How can a small protein grip a surface crowded with carboxylates? Aspartate and glutamate are well hydrated, and a binder that covers them must make up for the water it displaces. That is the problem posed by an acidic, largely beta-sheet site on a putative beta-lactamase-inhibitor-like PepSY-like domain-containing protein from Psychroflexus.

Target sequence: MKKITLLLCAILVTLSSCSDDDDNTNQVLLTESEIPTAITTYVNTYFADNTIDRAVKDMDNNTIEYDIYLSGNFTLEFNADYEIIDIDGVTALPDSVIPPAILMYVNENYPQQFIKGWELEMDYQQVELNNNIEIEFTMTGEFIRVD

The starting design is a 71-residue minibinder with three helices: QPPLSADERAFLILRRLFEAGLRPEGPGSPLMRAYRAALRVVKNSGPDEEGREAVRRLRRNFRRLLRRAAQ

Backbone model:
Amino acid sequence: MKKITLLLCAILVTLSSCSDDDDNTNQVLLTESEIPTAITTYVNTYFADNTIDRAVKDMDNNTIEYDIYLSGNFTLEFNADYEIIDIDGVTALPDSVIPPAILMYVNENYPQQFIKGWELEMDYQQVELNNNIEIEFTMTGEFIRVD
Amino acid sequence: QPPLSADERAFLILRRLFEAGLRPEGPGSPLMRAYRAALRVVKNSGPDEEGREAVRRLRRNFRRLLRRAAQ
């Protein structure tokens, strides 16, 4: 475990220049009317006190994702089906966006901390606390491990 | 051309590990450990706002890499 971490860090430090592969990624700034309704509904439901400052549609060859920048320094990320996959903040996320089992676990085991980030991976969820501890949970909200 | 950002350099390494045959076979797998280490390095590569943006970009590119593998 430490050997792979040290190797990656050493590689990153020694890679001062790499040939850039042209990526077929395009980013488009969306006007208010161009933001998918499912996304604006999510924001109005769970971030009712925040406004949308920017909305970006990120298009790669075969995938679409949306970045939504809110007042209060929250960033939301949605997939092509308009499902939330990442919530990033510097202050506490609303309790309503955190699955109850995860919220309960964090409140019981880290009562002095708050959740400032949540992300969906392929087969698990992860939260980040304000002290930068990251915790992995199953898709049903059961604790897996601390990173 | 502008120099590669920290997240771009990290992604190239992760992509090369993937091309060498490493796969995300569980959270403790070598590829996933390298990914988490890369996220920490990238997060600390600049001021808080730049670090958070760089992390988001790395996570996006890694998701796209893995999604292609799952097809």
């Amino acid at each position: 475990m430490k050997k792979i971490t040290l190797l990656l860090c050493a590689i990153l430090v020694t890679l001062s220049s790499c040939s850039d592969d042209d990526d077929n990624t395009n980013q488009v700034l969306l006007t208010e009317s161009e933001i998918p309704t499912a996304i604006t509904t999510y924001v109005n439901t769970y971030f009712a006190d925040n406004t949308i400052d920017r909305a970006v549609k990120d298009m790669d060859n075969n995938t679409i994702e949306y970045d939504i920048y809110l007042s209060g320094n929250f960033t939301l990320e949605f997939n092509a089906d308009y499902e939330i996959i990442d919530i990033d903040g510097v202050t506490a996320l609303p309790d309503s966006v955190i699955p109850p089992a995860i919220l309960m676990y964090v409140n019981e085991n880290y009562p002095q901390q708050f959740i400032k980030g949540w992300e969906l991976e392929m087969d698990y969820q992860q939260v980040e606390l304000n002290n930068n501890i990251e915790i992995e949970f199953t898709m049903t909200g059961e604790f897996i491990r601390v990173d | 051309q502008p120099p590669l950002s920290a997240d771009e350099r990290a992604f190239l390494i992760l992509r090369r590990l993937f091309e060498a045959g490493l796969r995300p076979e569980g959270p403790g797998s070598p590829l996933m450990r390298a990914y988490r280490a890369a996220l920490r390095v990238v997060k600390n590569s600049g001021p808080d706002e730049e670090g958070r943006e760089a992390v988001r970009r790395l996570r996006r590119n890694f998701r796209r890499l893995l999604r292609r593998a799952a097809q």

All structures and binding changes here are computed predictions, untested by measurement. Each candidate mutates the binder, starting from the best design so far, and is compared with that design.

## Candidate 1

What happens on mutating Arg60 to Phe and Arg67 to Ala? Both lie in helix 3, where Arg60 forms salt bridges with the target's Asp58, Glu65, Asp67 and Glu77, and Arg67 meets its Thr63 and Glu65.

Prediction: The pair ranks far worse, with no reliable binding pose. Lost charge pairing is a likely cause, but this candidate cannot separate the mutations.

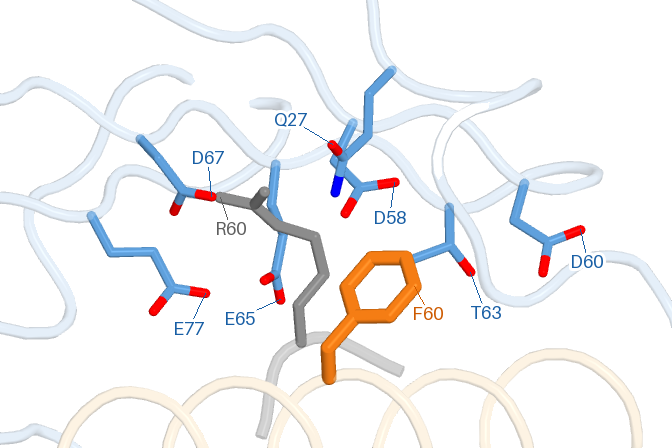
Arg60 to Phe, with the old side chain gray, the new one orange, and target residues including Asp58, Glu65, Asp67 and Glu77 blue. Throughout, dashed lines are the polar contacts of just the one model drawn; the text follows the consensus of the predictions, so the two can differ.

## Candidate 2

What if Arg60 to Phe comes with Tyr35 to Arg? Arg60 sits in its acidic cluster, while Tyr35, in helix 2, only grazes the target's Glu121.

Prediction: This is a large predicted loss, and the binder's placement is uncertain. Net charge is unchanged, suggesting that total charge alone is not enough.

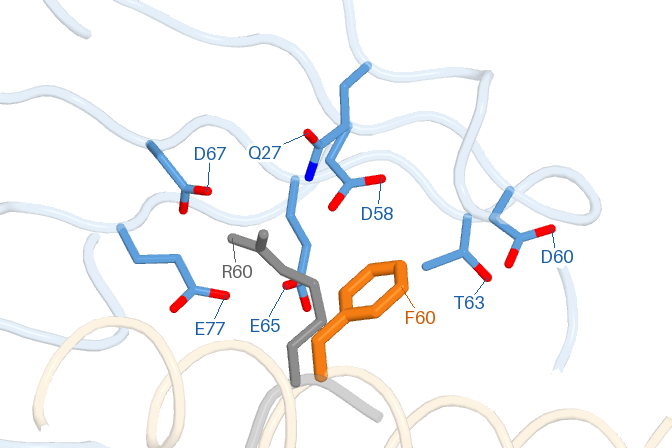
Arg60 to Phe beside the target's Asp58, Glu65, Asp67 and Glu77.

## Candidate 3

How does Arg9 to Glu fare? This helix 1 arginine lightly brushes the target's Leu12 and Leu15.

Prediction: It scores far below the starting design and yields no dependable pose. Those faint contacts do not explain the result, though repulsion from the acidic target may contribute.

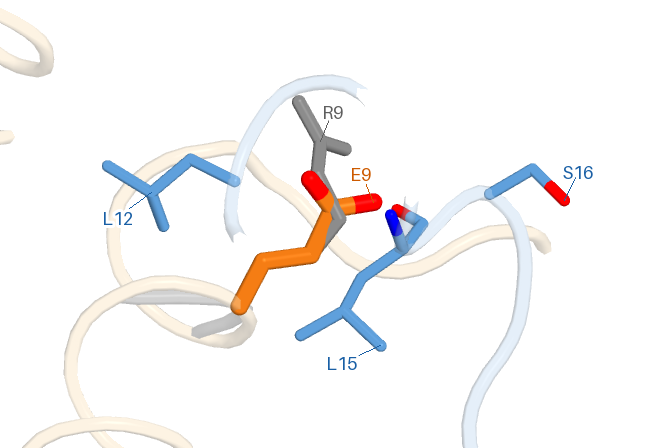
Arg9 to Glu, laid onto the earlier pose near the target's Leu12, Leu15 and Ser16.

## Candidate 4

What does Arg52 to Gln do? From helix 3, Arg52 hydrogen-bonds to the target's Asn73 and forms a salt bridge with its Asp88.

Prediction: The mutation is predicted to be very harmful, and no clear pose emerges. Glutamine can hydrogen-bond, but probably lacks the charge and reach needed here.

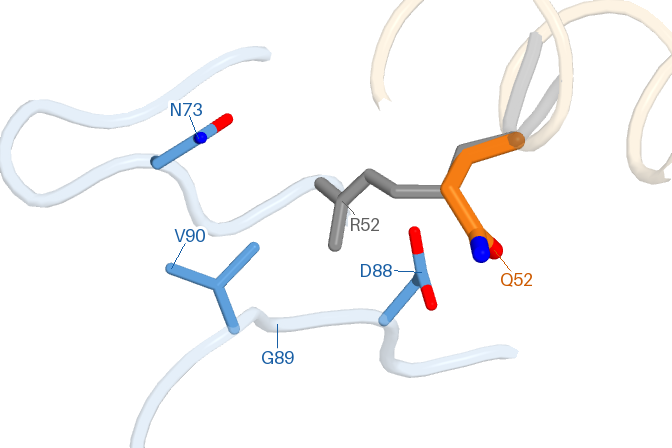
Arg52 to Gln, laid onto the earlier pose near the target's Asn73 and Asp88.

## Candidate 5

What follows from two loop mutations, Leu4 to Phe and Pro27 to Phe? Leu4 rests against the target's Cys18, and Pro27 skims its Glu136 and Arg145.

Prediction: The candidate ranks worse. Its pose is too uncertain for contacts to explain why, and neither mutation can be singled out.

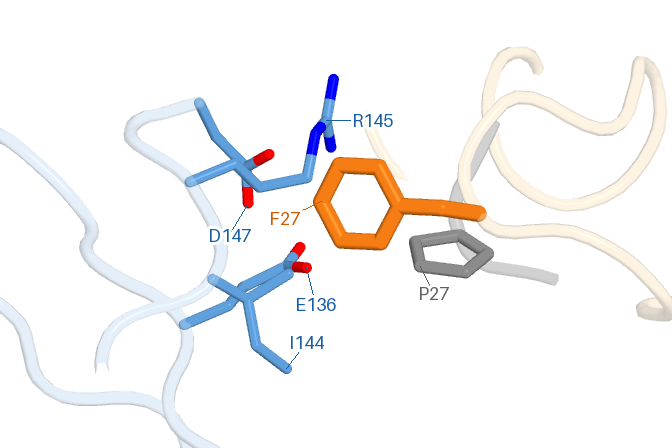
Pro27 to Phe, laid onto the earlier pose near the target's Glu136, Ile144 and Arg145.

## Candidate 6

What about Arg36 to His? In helix 2, Arg36 pairs with the target's Glu136 and Asp147, while lying near the like charge of its Arg145.

Prediction: Histidine is far inferior by the score, leaving no trustworthy pose. Shorter and mostly uncharged at neutral pH, it probably cannot sustain those salt bridges.

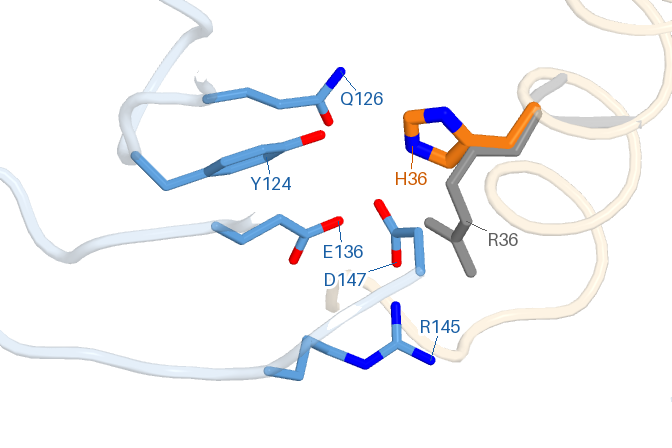
Arg36 to His, laid onto the earlier pose near the target's Glu136, Arg145 and Asp147.

## Candidate 7

How do Tyr35 to Arg and Glu49 to Ser work together? Tyr35 just reaches the target's Glu121, and Glu49, in helix 3, makes marginal contact with its Asn73.

Prediction: The pair ranks better and is carried forward. Arg35 forms a salt bridge with the target's Glu121, while Ser49 has no lasting contact. The pose shifts: binder Arg40 settles against target Asp147, and binder Leu4 and Ile13 leave target Cys18 and Ile11, respectively. The new salt bridge, the removal of a negative charge, or both may be responsible.

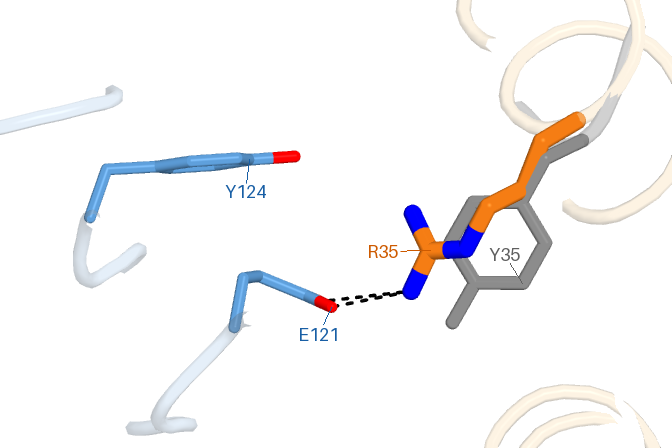
Tyr35 to Arg beside the target's Glu121 and Tyr124.

## Candidate 8

What does Arg60 to Phe do alone in this new background? Arg60 still pairs with the target's Asp58, Glu65, Asp67 and Glu77.

Prediction: It scores far below the best design so far, and the binder cannot be placed reliably. This time the mutation is isolated. A nonpolar ring probably leaves the clustered carboxylates without a compensating charge.

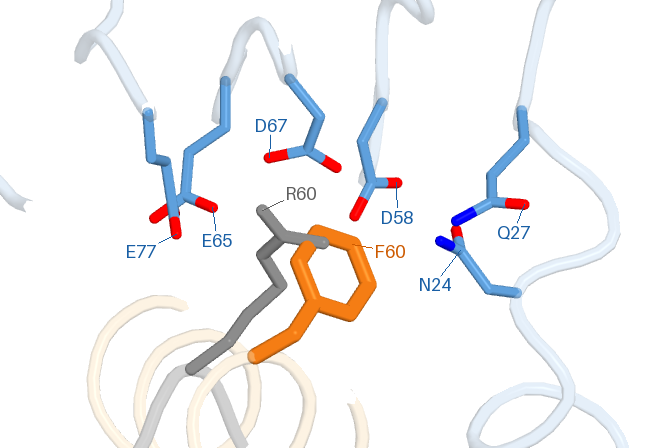
Arg60 to Phe among the target's Asp58, Glu65, Asp67 and Glu77.

## Candidate 9

How does the design respond to Pro27 to Tyr? The loop proline has only glancing contact with the target's Glu136 and Arg145.

Prediction: The result is a predicted loss. Tyr27 lies against target Ile144 and the pose shifts, bringing binder Met32 onto target Tyr124 but costing binder Arg52 a hydrogen bond to target Asn73. Replacing a rigid proline with a bulky ring may disturb more than the added packing repays.

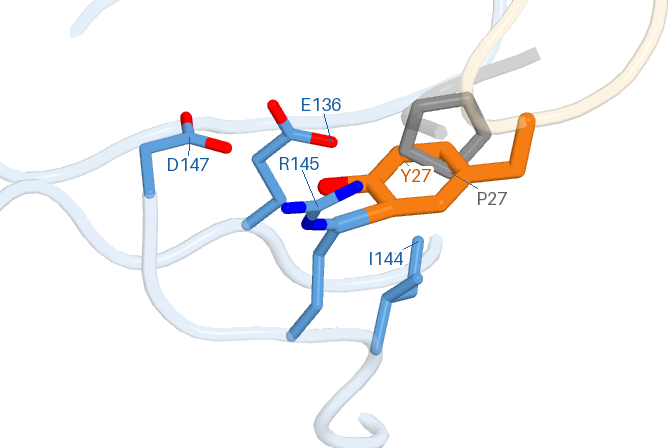
Pro27 to Tyr near the target's Glu136, Ile144 and Arg145.

## Candidate 10

What comes of Arg64 to Phe in helix 3? Arg64 forms salt bridges with the target's Asp58 and Asp60 and hydrogen bonds to the backbone of its Asp58 and Thr63.

Prediction: Phenylalanine is inferior by the score. It leans on the target's Asn61, which probably does not make up for the lost polar network.

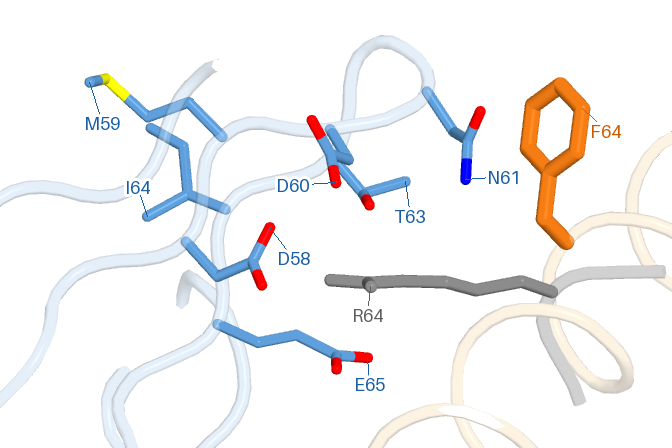
Arg64 to Phe beside the target's Asp58, Asp60, Asn61 and Thr63.

## Candidate 11

How does Arg52 to Gln fare with Arg35 and Ser49 in place? Here Arg52 hydrogen-bonds to the target's Asn73, including its backbone, and pairs closely with target Asp88.

Prediction: It ranks far worse, again without a credible pose. The same result in both backgrounds supports a need for a long, positive side chain.

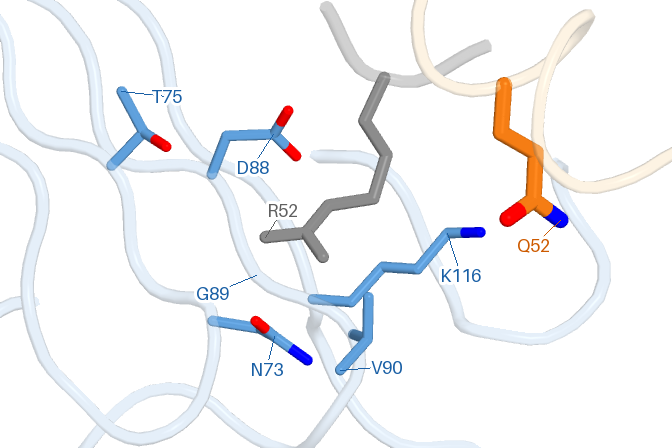
Arg52 to Gln near the target's Asn73, Thr75 and Asp88.

## Candidate 12

What is the effect of Arg64 to His? A polar ring replaces the arginine that engages the target's Asp58, Asp60 and Thr63.

Prediction: The mutation is predicted to be harmful. His64 hydrogen-bonds to the target's Asp60 and Glu65 and touches its Thr63, but makes no salt bridges. In the shifted pose, binder Ile13 regains target Ile11, while binder Arg40 leaves target Asp147. These hydrogen bonds seem a poor substitute for arginine's combination of charge and reach.

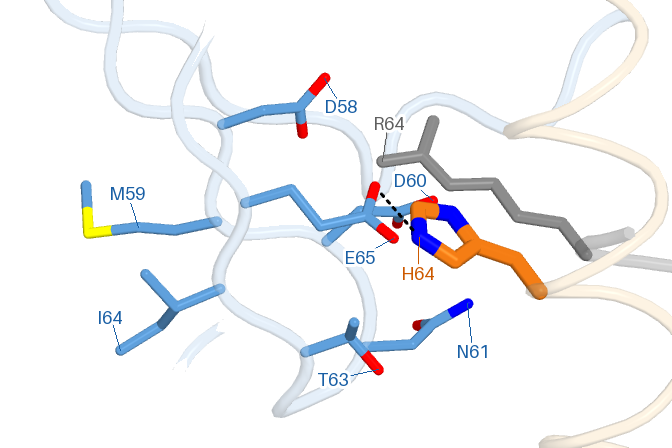
Arg64 to His beside the target's Asp58, Asp60, Thr63 and Glu65.

## Candidate 13

What happens with Arg67 to Ala on its own? Near the end of helix 3, Arg67 rests on the target's Thr63 and forms a salt bridge with its Glu65.

Prediction: Alanine is predicted to be helpful and is kept. It only brushes target Thr63, while binder Arg56 gains a salt bridge with target Glu77. Because binder Arg60 and Arg63 already pair with target Glu65, Arg67 may be redundant, and removing it may ease crowding among positive charges. This also points to Arg60 to Phe as the likely problem in candidate 1.

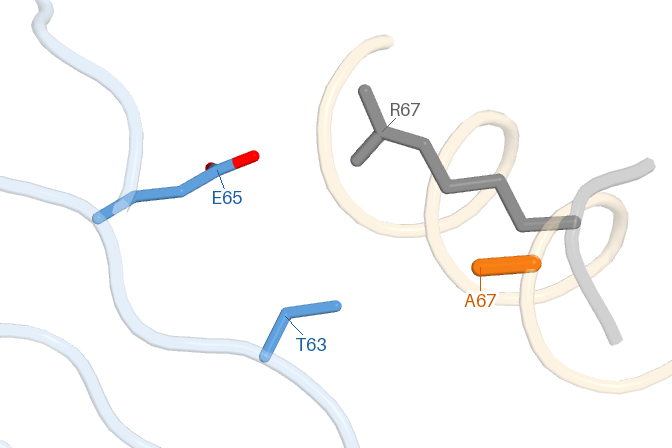
Arg67 to Ala beside the target's Thr63 and Glu65.

## Candidate 14

What should we expect from Val55 to Ala? This helix 3 valine has no persistent contact with the target.

Prediction: It scores above the best design so far and takes its place. Ala55 has no steady contact either, but the pose shifts, and the target's Glu119 trades its salt bridge with binder Arg59 for one with binder Arg35. The effect is presumably indirect, perhaps through alanine's greater helix propensity or altered packing within the binder.

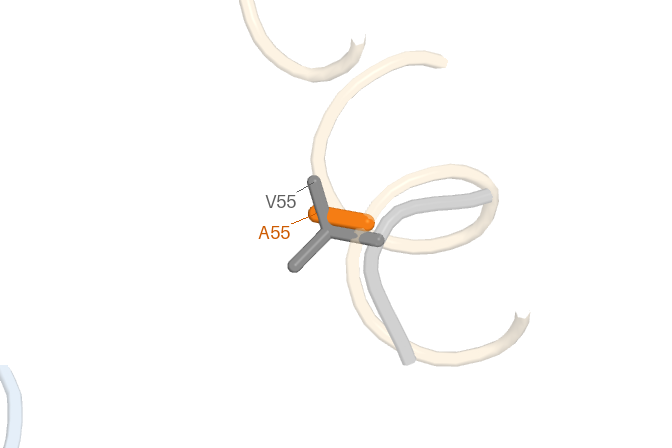
Val55 to Ala, with no target residue close enough to be drawn.

## Candidate 15

Where does Arg36 to Lys rank? Arg36 still pairs with the target's Glu136 and Asp147, close to its Arg145.

Prediction: Lysine is predicted to be harmless, ranking about the same, and is not carried forward. Lys36 forms salt bridges with the target's Glu134 and Glu136, hydrogen-bonds to its Gln126 and touches its Asp147. Elsewhere, binder Arg56 exchanges target Asp67 for Asp88 and Thr75, and binder Arg68 pairs with target Asp60. Set beside the histidine result, this suggests that position 36 needs positive charge more than arginine's particular shape.

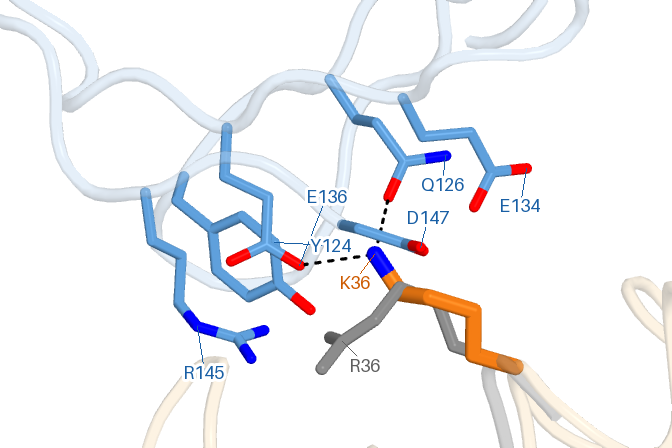
Arg36 to Lys among the target's Gln126, Glu134, Glu136 and Asp147.

## Candidate 16

What results from Glu8 to Ser with Arg64 to Lys? Glu8, in helix 1, has no stable target contact, whereas Arg64 engages the target's Asp58, Asp60 and Thr63.

Prediction: The pair ranks worse. Ser8 makes no lasting contact, and Lys64 keeps the salt bridges to target Asp58 and Asp60 but loses the hydrogen bonds to the Asp58 backbone and Thr63. The pose shifts, and binder Arg60 loses its salt bridge with target Glu77. Charge alone may be insufficient at position 64, although Ser8 could share the responsibility.

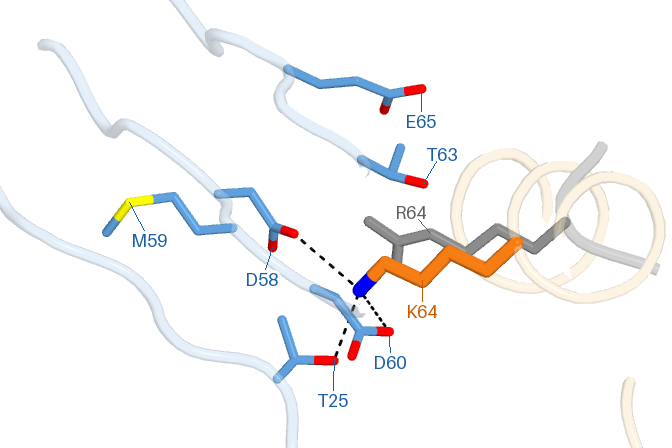
Arg64 to Lys beside the target's Asp58, Asp60 and Thr63.

## What the target wants

The best design overall is candidate 14, which carries Tyr35 to Arg, Glu49 to Ser, Val55 to Ala and Arg67 to Ala. It ranks far better than the starting design, and its interface is predicted with confidence.

Final sequence: QPPLSADERAFLILRRLFEAGLRPEGPGSPLMRARRAALRVVKNSGPDSEGREAARRLRRNFRRLLARAAQ

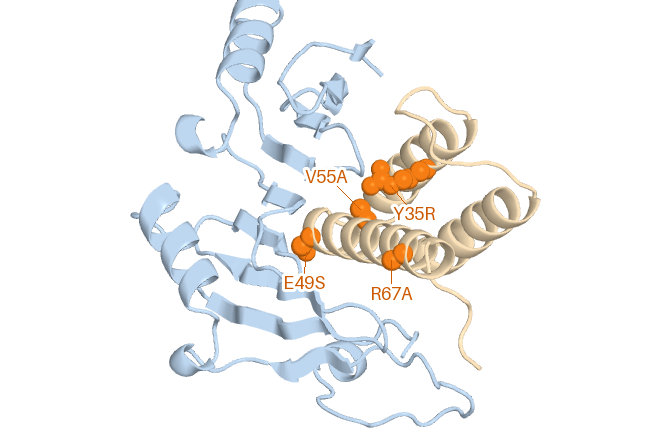
The final complex, with the target pale blue, the binder pale orange and the side chains that differ from the start as orange spheres.

The predictions favor long, positive side chains placed to meet particular target carboxylates. On binder helix 3, they most strongly favor keeping Arg60, facing the target's Asp58, Glu65, Asp67 and Glu77, and Arg52, facing its Asn73 and Asp88. Binder Arg64 is also preferred, apparently for combining salt bridges with hydrogen bonds. On helix 2, position 36 accepts arginine or lysine, and Arg35 reaches the target's Glu119 and Glu121, though its predicted benefit is not separated from that of Ser49.

The binder's Arg40, Lys43, Arg56, Arg59 and Arg63 add salt bridges, its Glu53 hydrogen-bonds to target Tyr69, and its Leu66 rests on target Met122, but no mutation tests these roles. Binder Pro27 ends up nestled against the target's Tyr124, Glu136, Ile144 and Arg145.

The predictions disfavor the aromatic or neutral replacements tried at binder positions 36, 52, 60 and 64, as well as tyrosine at 27 and glutamate at 9. They favor small alanines at 55 and 67, even at the cost of a salt bridge, so where a positive charge sits appears to matter more than how many the binder carries.